# Mutational analysis of a minibinder against a J domain-containing protein

The binder covered a largely helical surface of a J domain-containing protein from Spiralia, where aromatic and aliphatic side chains lay among charged ones and a loop bordered the site. The starting design, a 63-residue minibinder, met this surface with its first two helices and the loop between them. All structures and mutational effects were computed, and none was measured.

Target sequence: MNDADALINRAEAYIVDELYDLALKDYEKAHEYEESQRIHDGIKRIQKLIKQVKKRDYYKILTIRRSANKAEILRAYRKHAIKWHPDKYEGEDKKKAEKMFIDIAAAKEVLTDPEKRARFDNGEDPLDAEEQAQGFNPFGQGFNPFGGGNGGSYSFRFHFN

Starting binder sequence: SAEEDRRTVEQFIEQARRLARELTDPQARAALANSVRFFIAFAQDIGEPELVRQLQAILRQLQ

Backbone model:
């Protein structure tokens, strides 16, 4: 017996527990049984929640105050760059190290650039490739309706470090 | 202090040598290379040319 309602009920429980990836899987499975506005809206809502959770707090990543100056930011960056301890190296520890270096690099780049820092303090993540892609190319959900095609899809001069 | 700064660079070098062999995610490897470049500049500022040489070797491994 197919029961899209049962999947949606479990997905909503997952949302309360902040297990958004599991909630999304249940909504996508419910979509296989029923194509409705309710399910489409639920999927969009969960995807937005996932993006909000993935929004990095660079001040928290570097364990510094929002008033930190450049010297304090760079000092915190040095401290975080040496926190990984390789006494044991396992798959999970490798993934944690990868995430740490990606996150502290992003934090340093954003917080030591006055323009990027101002944008971040204003509520956006200047390095979020998905936000930049959506702002440049509206096809994030589908086809570009703009006549003449989207020939300049890489014309932005954004540099990721 | 100068002694603490030297130890910081040495600790980073120890970690970075292992990570340069173990990390496989291209974004993570690029972020590590950026950290190595930062520590090269830091080691130059504190006058540690041997540590600069070791960091440069790690950077070559990451490329």
């Amino acid at each position: 017996m197919n029961d899209a309602d049962a999947l949606i009920n479990r997905a909503e429980a997952y949302i309360v527990d902040e297990l958004y990836d599991l909630a999304l899987k249940d909504y996508e499975k419910a979509h296989e049984y029923e194509e409705s506005q309710r399910i489409h809206d639920g999927i969009k809502r969960i995807q937005k929640l996932i993006k909000q959770v993935k929004k990095r707090d660079y001040y928290k990543i570097l364990t510094i105050r929002r008033s930190a100056n450049k010297a304090e930011i760079l000092r915190a960056y040095r401290k975080h760059a040496i926190k990984w301890h390789p006494d044991k190296y396992e798959g999970e520890d490798k993934k944690k190290a990868e995430k740490m270096f990606i996150d502290i690099a992003a934090a340093k780049e954003v917080l030591t650039d006055p323009e990027k820092r101002a944008r971040f303090d204003n509520g956006e993540d200047p390095l979020d490739a998905e936000e930049q892609a959506q702002g440049f190319n509206p096809f994030g959900q589908g086809f570009n309706p703009f006549g003449g095609g989207n020939g300049g899809s890489y014309s932005f001069r954004f540099h990721f470090n | 202090s100068a002694e603490e700064d030297r130890r910081t660079v040495e600790q980073f070098i120890e970690q970075a040598r292992r990570l340069a062999r173990e990390l496989t995610d291209p974004q993570a490897r690029a972020a590590l290379a950026n950290s190595v470049r930062f520590f090269i500049a830091f080691a130059q500022d504190i006058g540690e040319p041997e540590l600069v040489r070791q960091l440069q070797a790690i950077l070559r491994q990451l490329q």

Every mutation was made in the binder, and each mutant was compared with the parent sequence, meaning the best design up to that point.

## 1. D25→M

D25→M was predicted to be strongly deleterious. In the binder's loop, D25 had lain against target E98 and made a backbone hydrogen bond to it. Methionine removed a pairing of like charges, yet the mutant could not be placed reliably, suggesting that aspartate offered something that outweighed the repulsion.

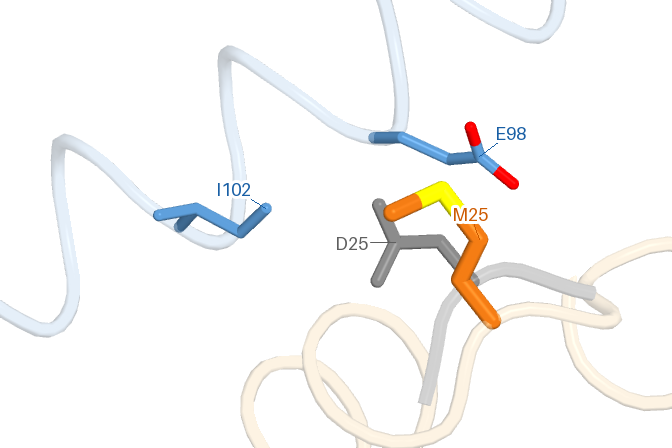
D25→M overlaid on the parent pose near target E98 and I102, with the old side chain gray, the new one orange and target residues blue. Each close-up shows one of several predicted models, with close polar atoms joined by dashes; the text follows the consensus of the predictions, so the two can differ.

## 2. Q27→M and F39→A

Predicted binding was greatly reduced by Q27→M with F39→A. In helix 2, Q27 had contacted target I102, and F39 had covered target R78 and A81. No dependable binding mode remained. Losing the ring plausibly left a gap, although the two mutations were not tested separately.

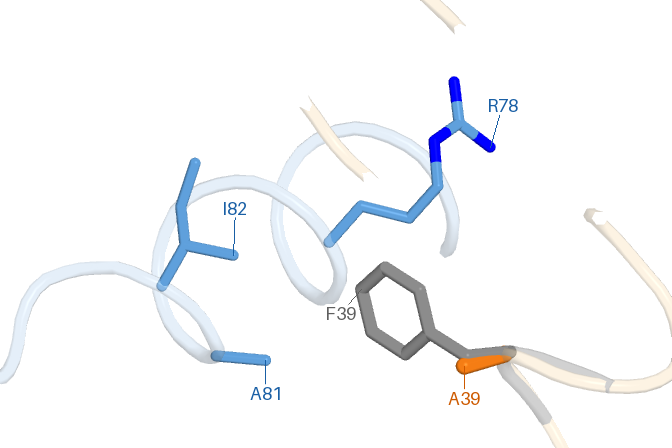
F39→A overlaid on the parent pose, with target R78, A81 and I82.

## 3. T24→Q

The T24→Q mutant underperformed in silico. Loop residue T24 had hydrogen-bonded to target K94 and, through its backbone, to target E98. Glutamine is also polar, but its greater length may have spoiled that geometry, and the mutant's placement was uncertain.

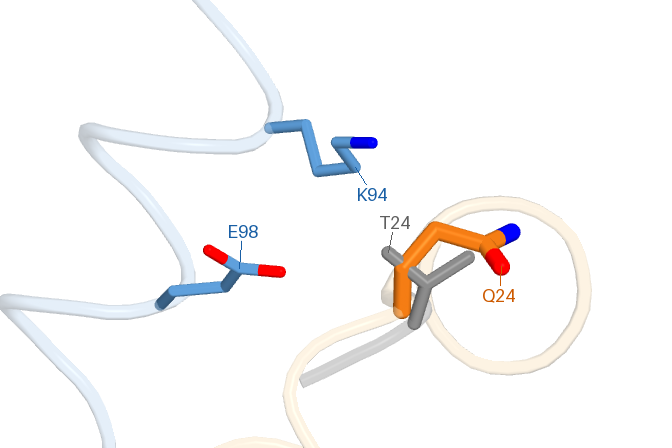
T24→Q beside target K94 and E98.

## 4. F12→P and F42→L

The predicted effect of F12→P with F42→L was strongly negative. F12, in helix 1, had nestled against target A81, I82 and F101, while F42, in helix 2, had rested on target R78. No convincing complex emerged. Proline both removes the ring and disrupts helical hydrogen bonding, making it the likelier culprit.

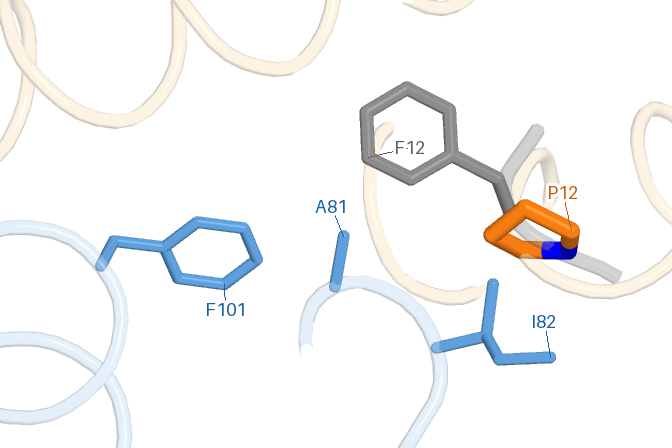
F12→P overlaid on the parent pose, with target A81, I82 and F101.

## 5. Q15→F

Q15→F was predicted to be very harmful. From helix 1, Q15 had touched target I82 and W84 and hydrogen-bonded to the W84 backbone. A phenyl ring is bulkier and cannot make that bond, which may explain why the binder found no clear position.

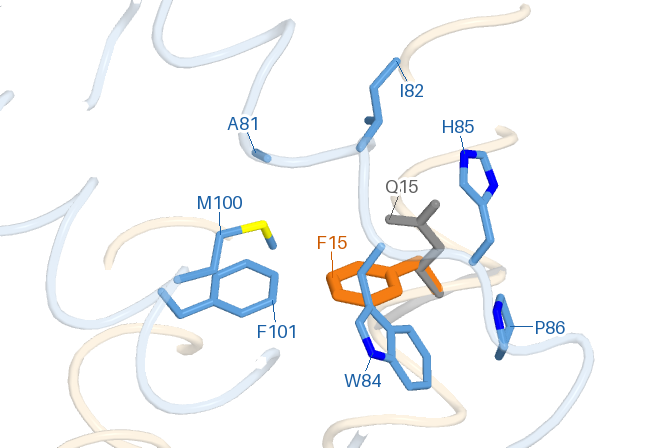
Q15→F overlaid on the parent pose, near target residues including I82, W84 and F101.

## 6. L32→A and F42→L

L32→A with F42→L was predicted to be roughly neutral, and the parent sequence was retained. The binder adopted a different pose: position 32, in helix 2, exchanged target F101 for F156, and position 42 exchanged target R78 for I82. The similar outcome therefore did not show that the original interface tolerated both mutations.

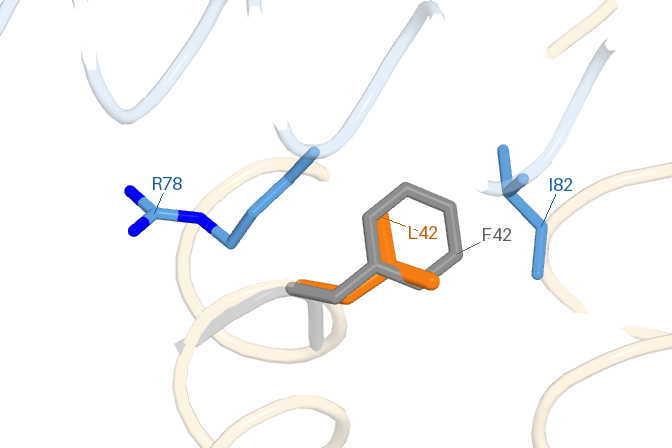
F42→L with the old binder overlaid on the new pose, beside target R78 and I82.

## 7. T24→I and F39→Y

Combining T24→I and F39→Y sharply reduced predicted binding, and no trustworthy pose was obtained. Isoleucine lacked the hydroxyl with which T24 could bond to target K94, while tyrosine added one to the ring lying on target R78 and A81. Either change could have contributed.

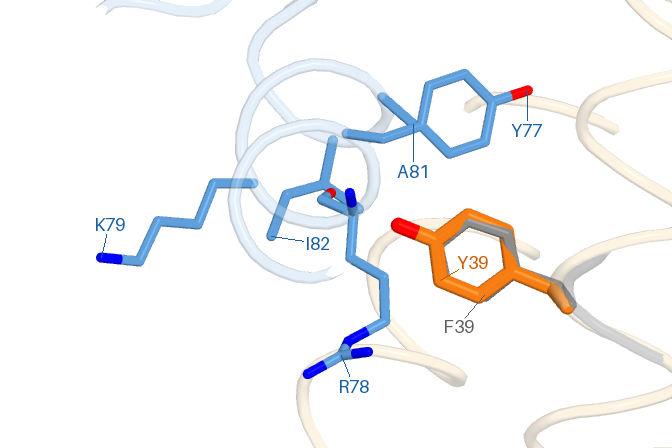
F39→Y overlaid on the parent pose, near target residues including R78, A81 and I82.

## 8. L19→M

L19→M was predicted to be highly deleterious. L19, in helix 1, had sat against the rings of target W84 and F101. Methionine preserved hydrophobicity but gave no well-defined complex, hinting that leucine's branched shape mattered.

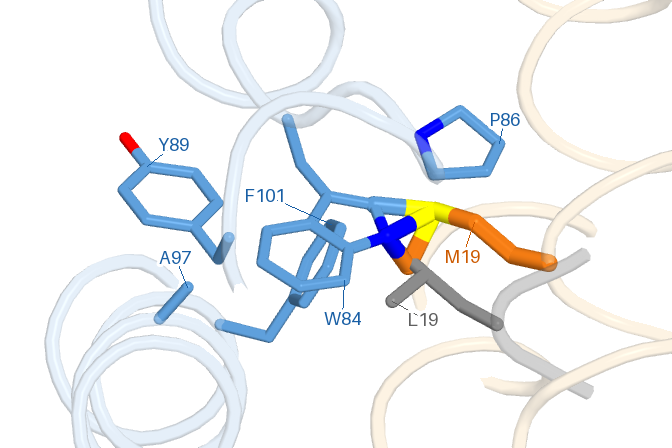
L19→M among target residues including W84, Y89 and F101.

## 9. D25→P

For D25→P, the predicted effect was negative. The pose shifted, and residue 25 lost its hold on target E98. Binder T24 also lost its backbone bond to E98, and binder S35 its contact with target F101. Proline has no backbone NH and may have reshaped the loop.

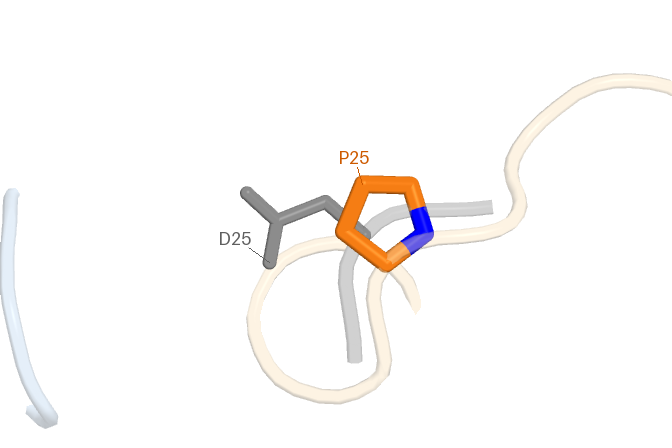
D25→P with the old binder overlaid on the new pose and no target residue close enough to be drawn.

## 10. F42→W

F42→W was predicted to be harmful. Tryptophan still lay on target R78, but binder S35 no longer contacted target F101. The larger ring may have nudged helix 2 out of its close fit.

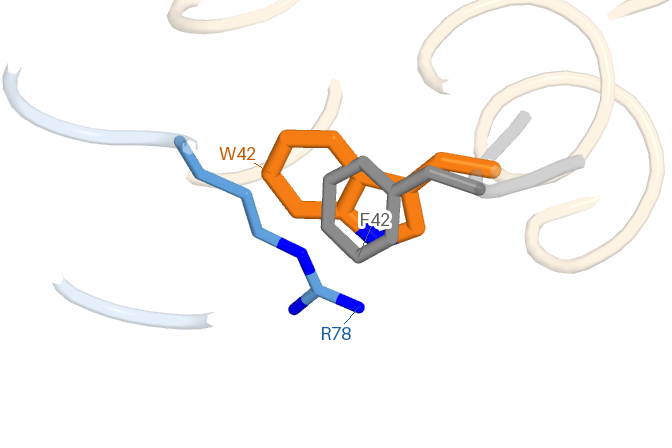
F42→W beside target R78.

## 11. L23→V and F42→G

The mutant carrying L23→V and F42→G underperformed badly in silico, with no reliable docking arrangement. Valine shortened the loop side chain that had reached target E98. Glycine removed the side chain facing target R78 and probably destabilized helix 2. Their individual effects remained unresolved.

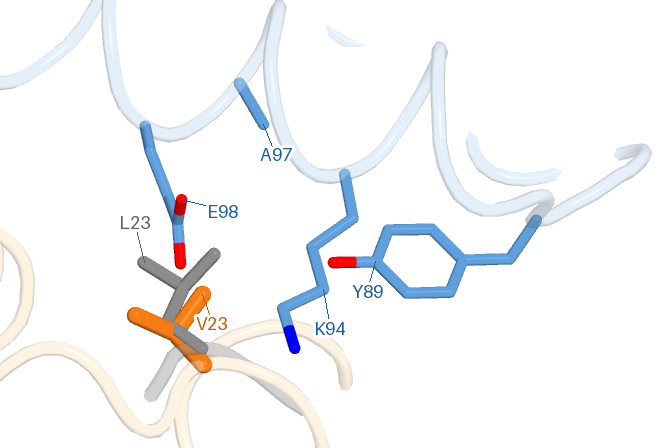
L23→V overlaid on the parent pose, with target Y89, K94, A97 and E98.

## 12. T24→K

Predicted binding was much reduced by T24→K, and the binder's position became uncertain. Lysine put a positive charge where threonine had hydrogen-bonded to target K94. Repulsion may have compounded the loss of the small hydroxyl side chain, which glutamine and isoleucine had also lacked.

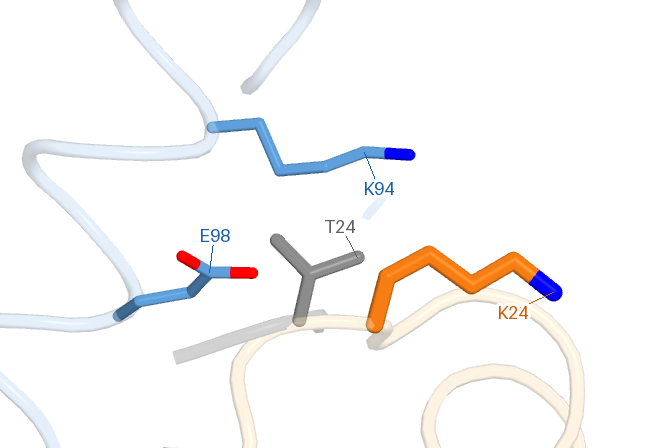
T24→K beside target K94 and E98.

## 13. D25→E

D25→E was predicted to be deleterious. Glutamate kept the charge but only grazed target E98, and the backbone hydrogen bond was gone. Together with the methionine and proline mutants, this suggested that aspartate's short side chain helped set the loop's shape.

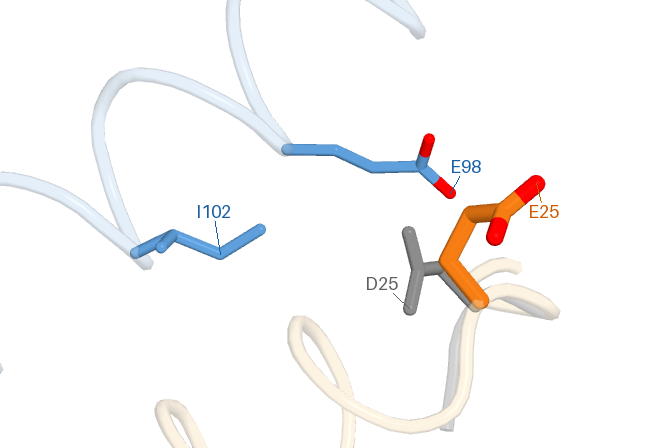
D25→E near target E98 and I102.

## 14. R18→K and A28→I

R18→K with A28→I had a strongly negative predicted effect, leaving no credible pose. R18, in helix 1, had lain along target W84, P86 and Y89 and bonded to the P86 backbone. A28, in helix 2, had fitted against target E98 and I102. Lysine's more limited hydrogen bonding, isoleucine's bulk or both may have been responsible.

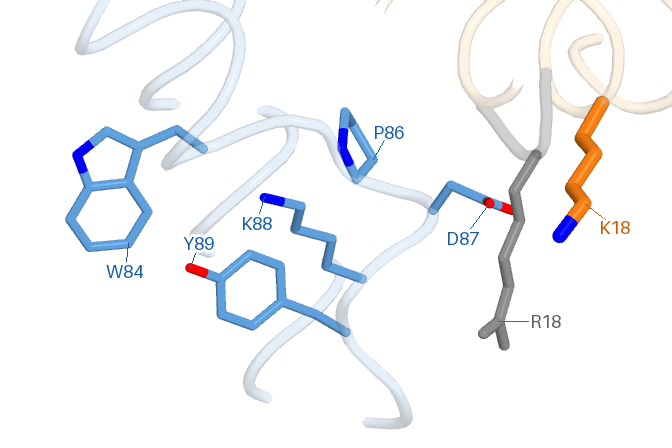
R18→K near target residues including W84, P86 and Y89.

## 15. E22→R and L32→D

Together, E22→R and L32→D were predicted to be severely harmful, and no consistent complex was found. The first reversed a helix 1 charge beside target Y89. The second placed a carboxylate where leucine had met target F101. Burying that charge would probably be costly, but its effect was not isolated.

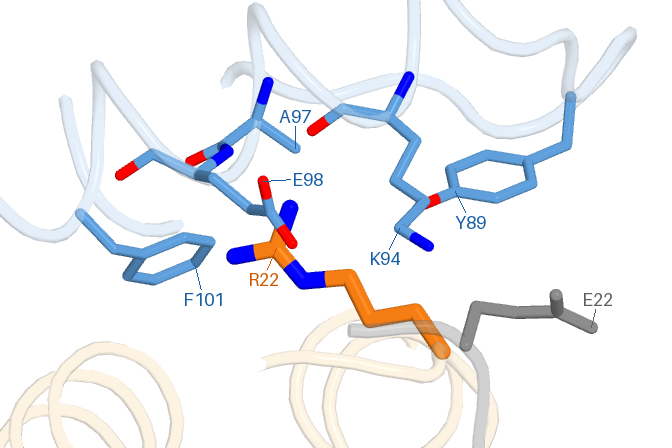
E22→R overlaid on the parent pose, near target residues including Y89, K94 and E98.

## 16. F42→L

F42→L was predicted to be beneficial, and this mutant became the parent sequence. Leucine made only marginal contact with target R78, which now formed a salt bridge with binder D5. Binder Q11 gained a hydrogen bond to the backbone of target I82, and binder F39 also reached I82, although binder R18 lost its bond to target P86.

The smaller side chain may have freed R78 to pair with D5. In hindsight, F12→P and L32→A had probably masked this predicted benefit in mutants 4 and 6.

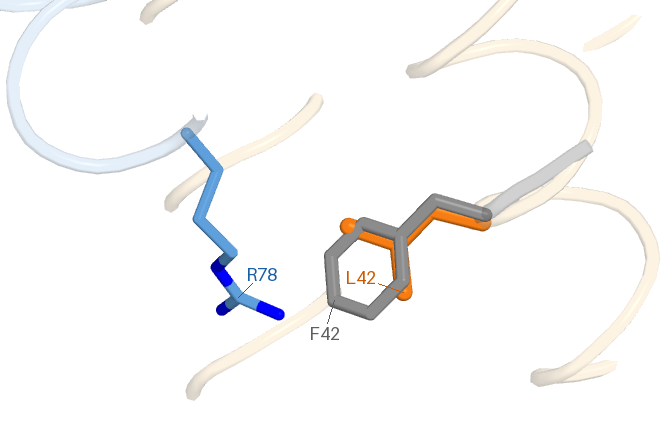
F42→L beside target R78.

## 17. F39→Y and L42→I

F39→Y with L42→I greatly reduced predicted binding, and the mutant could not be positioned with confidence. Tyrosine added a hydroxyl to a ring nestled against target R78, A81 and I82, while β-branched isoleucine suits a helix less well than leucine. Both mutants containing Y39 fared poorly, but each carried a second mutation.

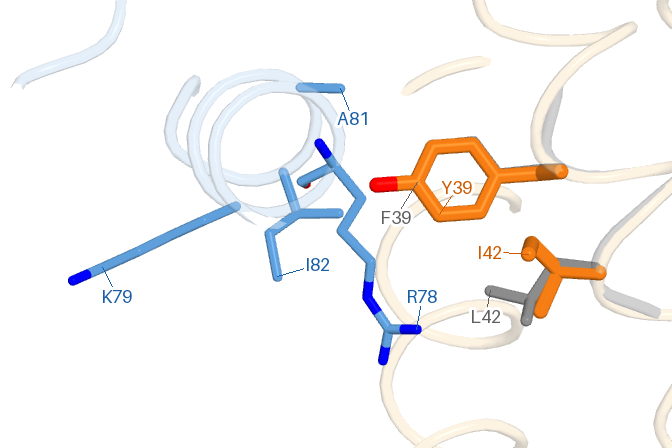
F39→Y and L42→I overlaid on the parent pose, with target R78, K79, A81 and I82.

## 18. I13→V and L23→F

The mutant with I13→V and L23→F outperformed the parent sequence in silico, and both mutations were kept. Position 13, in helix 1, made no persistent target contact before or after. In the loop, L23 had touched only target E98, whereas F23 also reached A97 and F101. Binder R18 regained its bond to the target P86 backbone, while binder D25 stopped packing against E98 but kept its backbone bond.

The ring's broader nonpolar contact offered a plausible explanation, although a contribution from V13 could not be excluded.

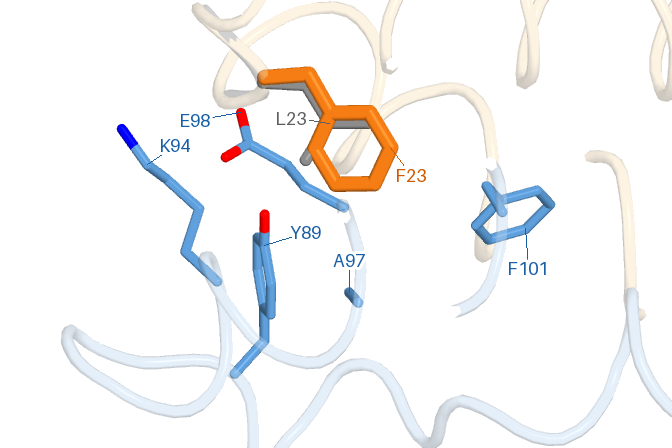
L23→F among target Y89, K94, A97, E98 and F101.

## Final design and preferences of the target

The best design carried I13→V, L23→F and F42→L. It was predicted to bind far better than the starting design, with a confidently modelled interface.

Final binder sequence: SAEEDRRTVEQFVEQARRLAREFTDPQARAALANSVRFFIALAQDIGEPELVRQLQAILRQLQ

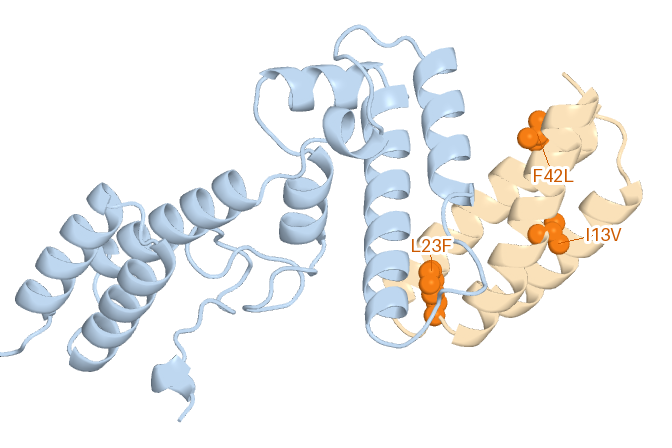
The final complex, with the target pale blue, the binder pale orange and side chains that differ from the start as orange spheres.

The predictions favored nonpolar cover for target F101, supplied by binder F12, L19, F23, A31 and L32. Binder F12 and F39 covered target A81 and I82, and binder F38 lay against target L74, Y77, R78 and K108. At binder position 42, leucine was preferred to an aromatic ring, with D5 pairing with target R78.

Polar contacts framed this core. The favored arrangement had binder Q11, Q15 and R18 bonding to the target backbone between A81 and Y89, and binder S35 bonding to target Y77. In the binder's loop, short polar T24 and D25 engaged target K94 and E98, despite the like charges of D25 and E98.

The predictions argued against longer side chains at binder positions 24 and 25, proline at 25, phenylalanine at 15, methionine at 19 and tryptophan at 42. On the weaker evidence of double mutants, they also disfavored proline at 12, a charge at 32, and alanine or tyrosine at 39.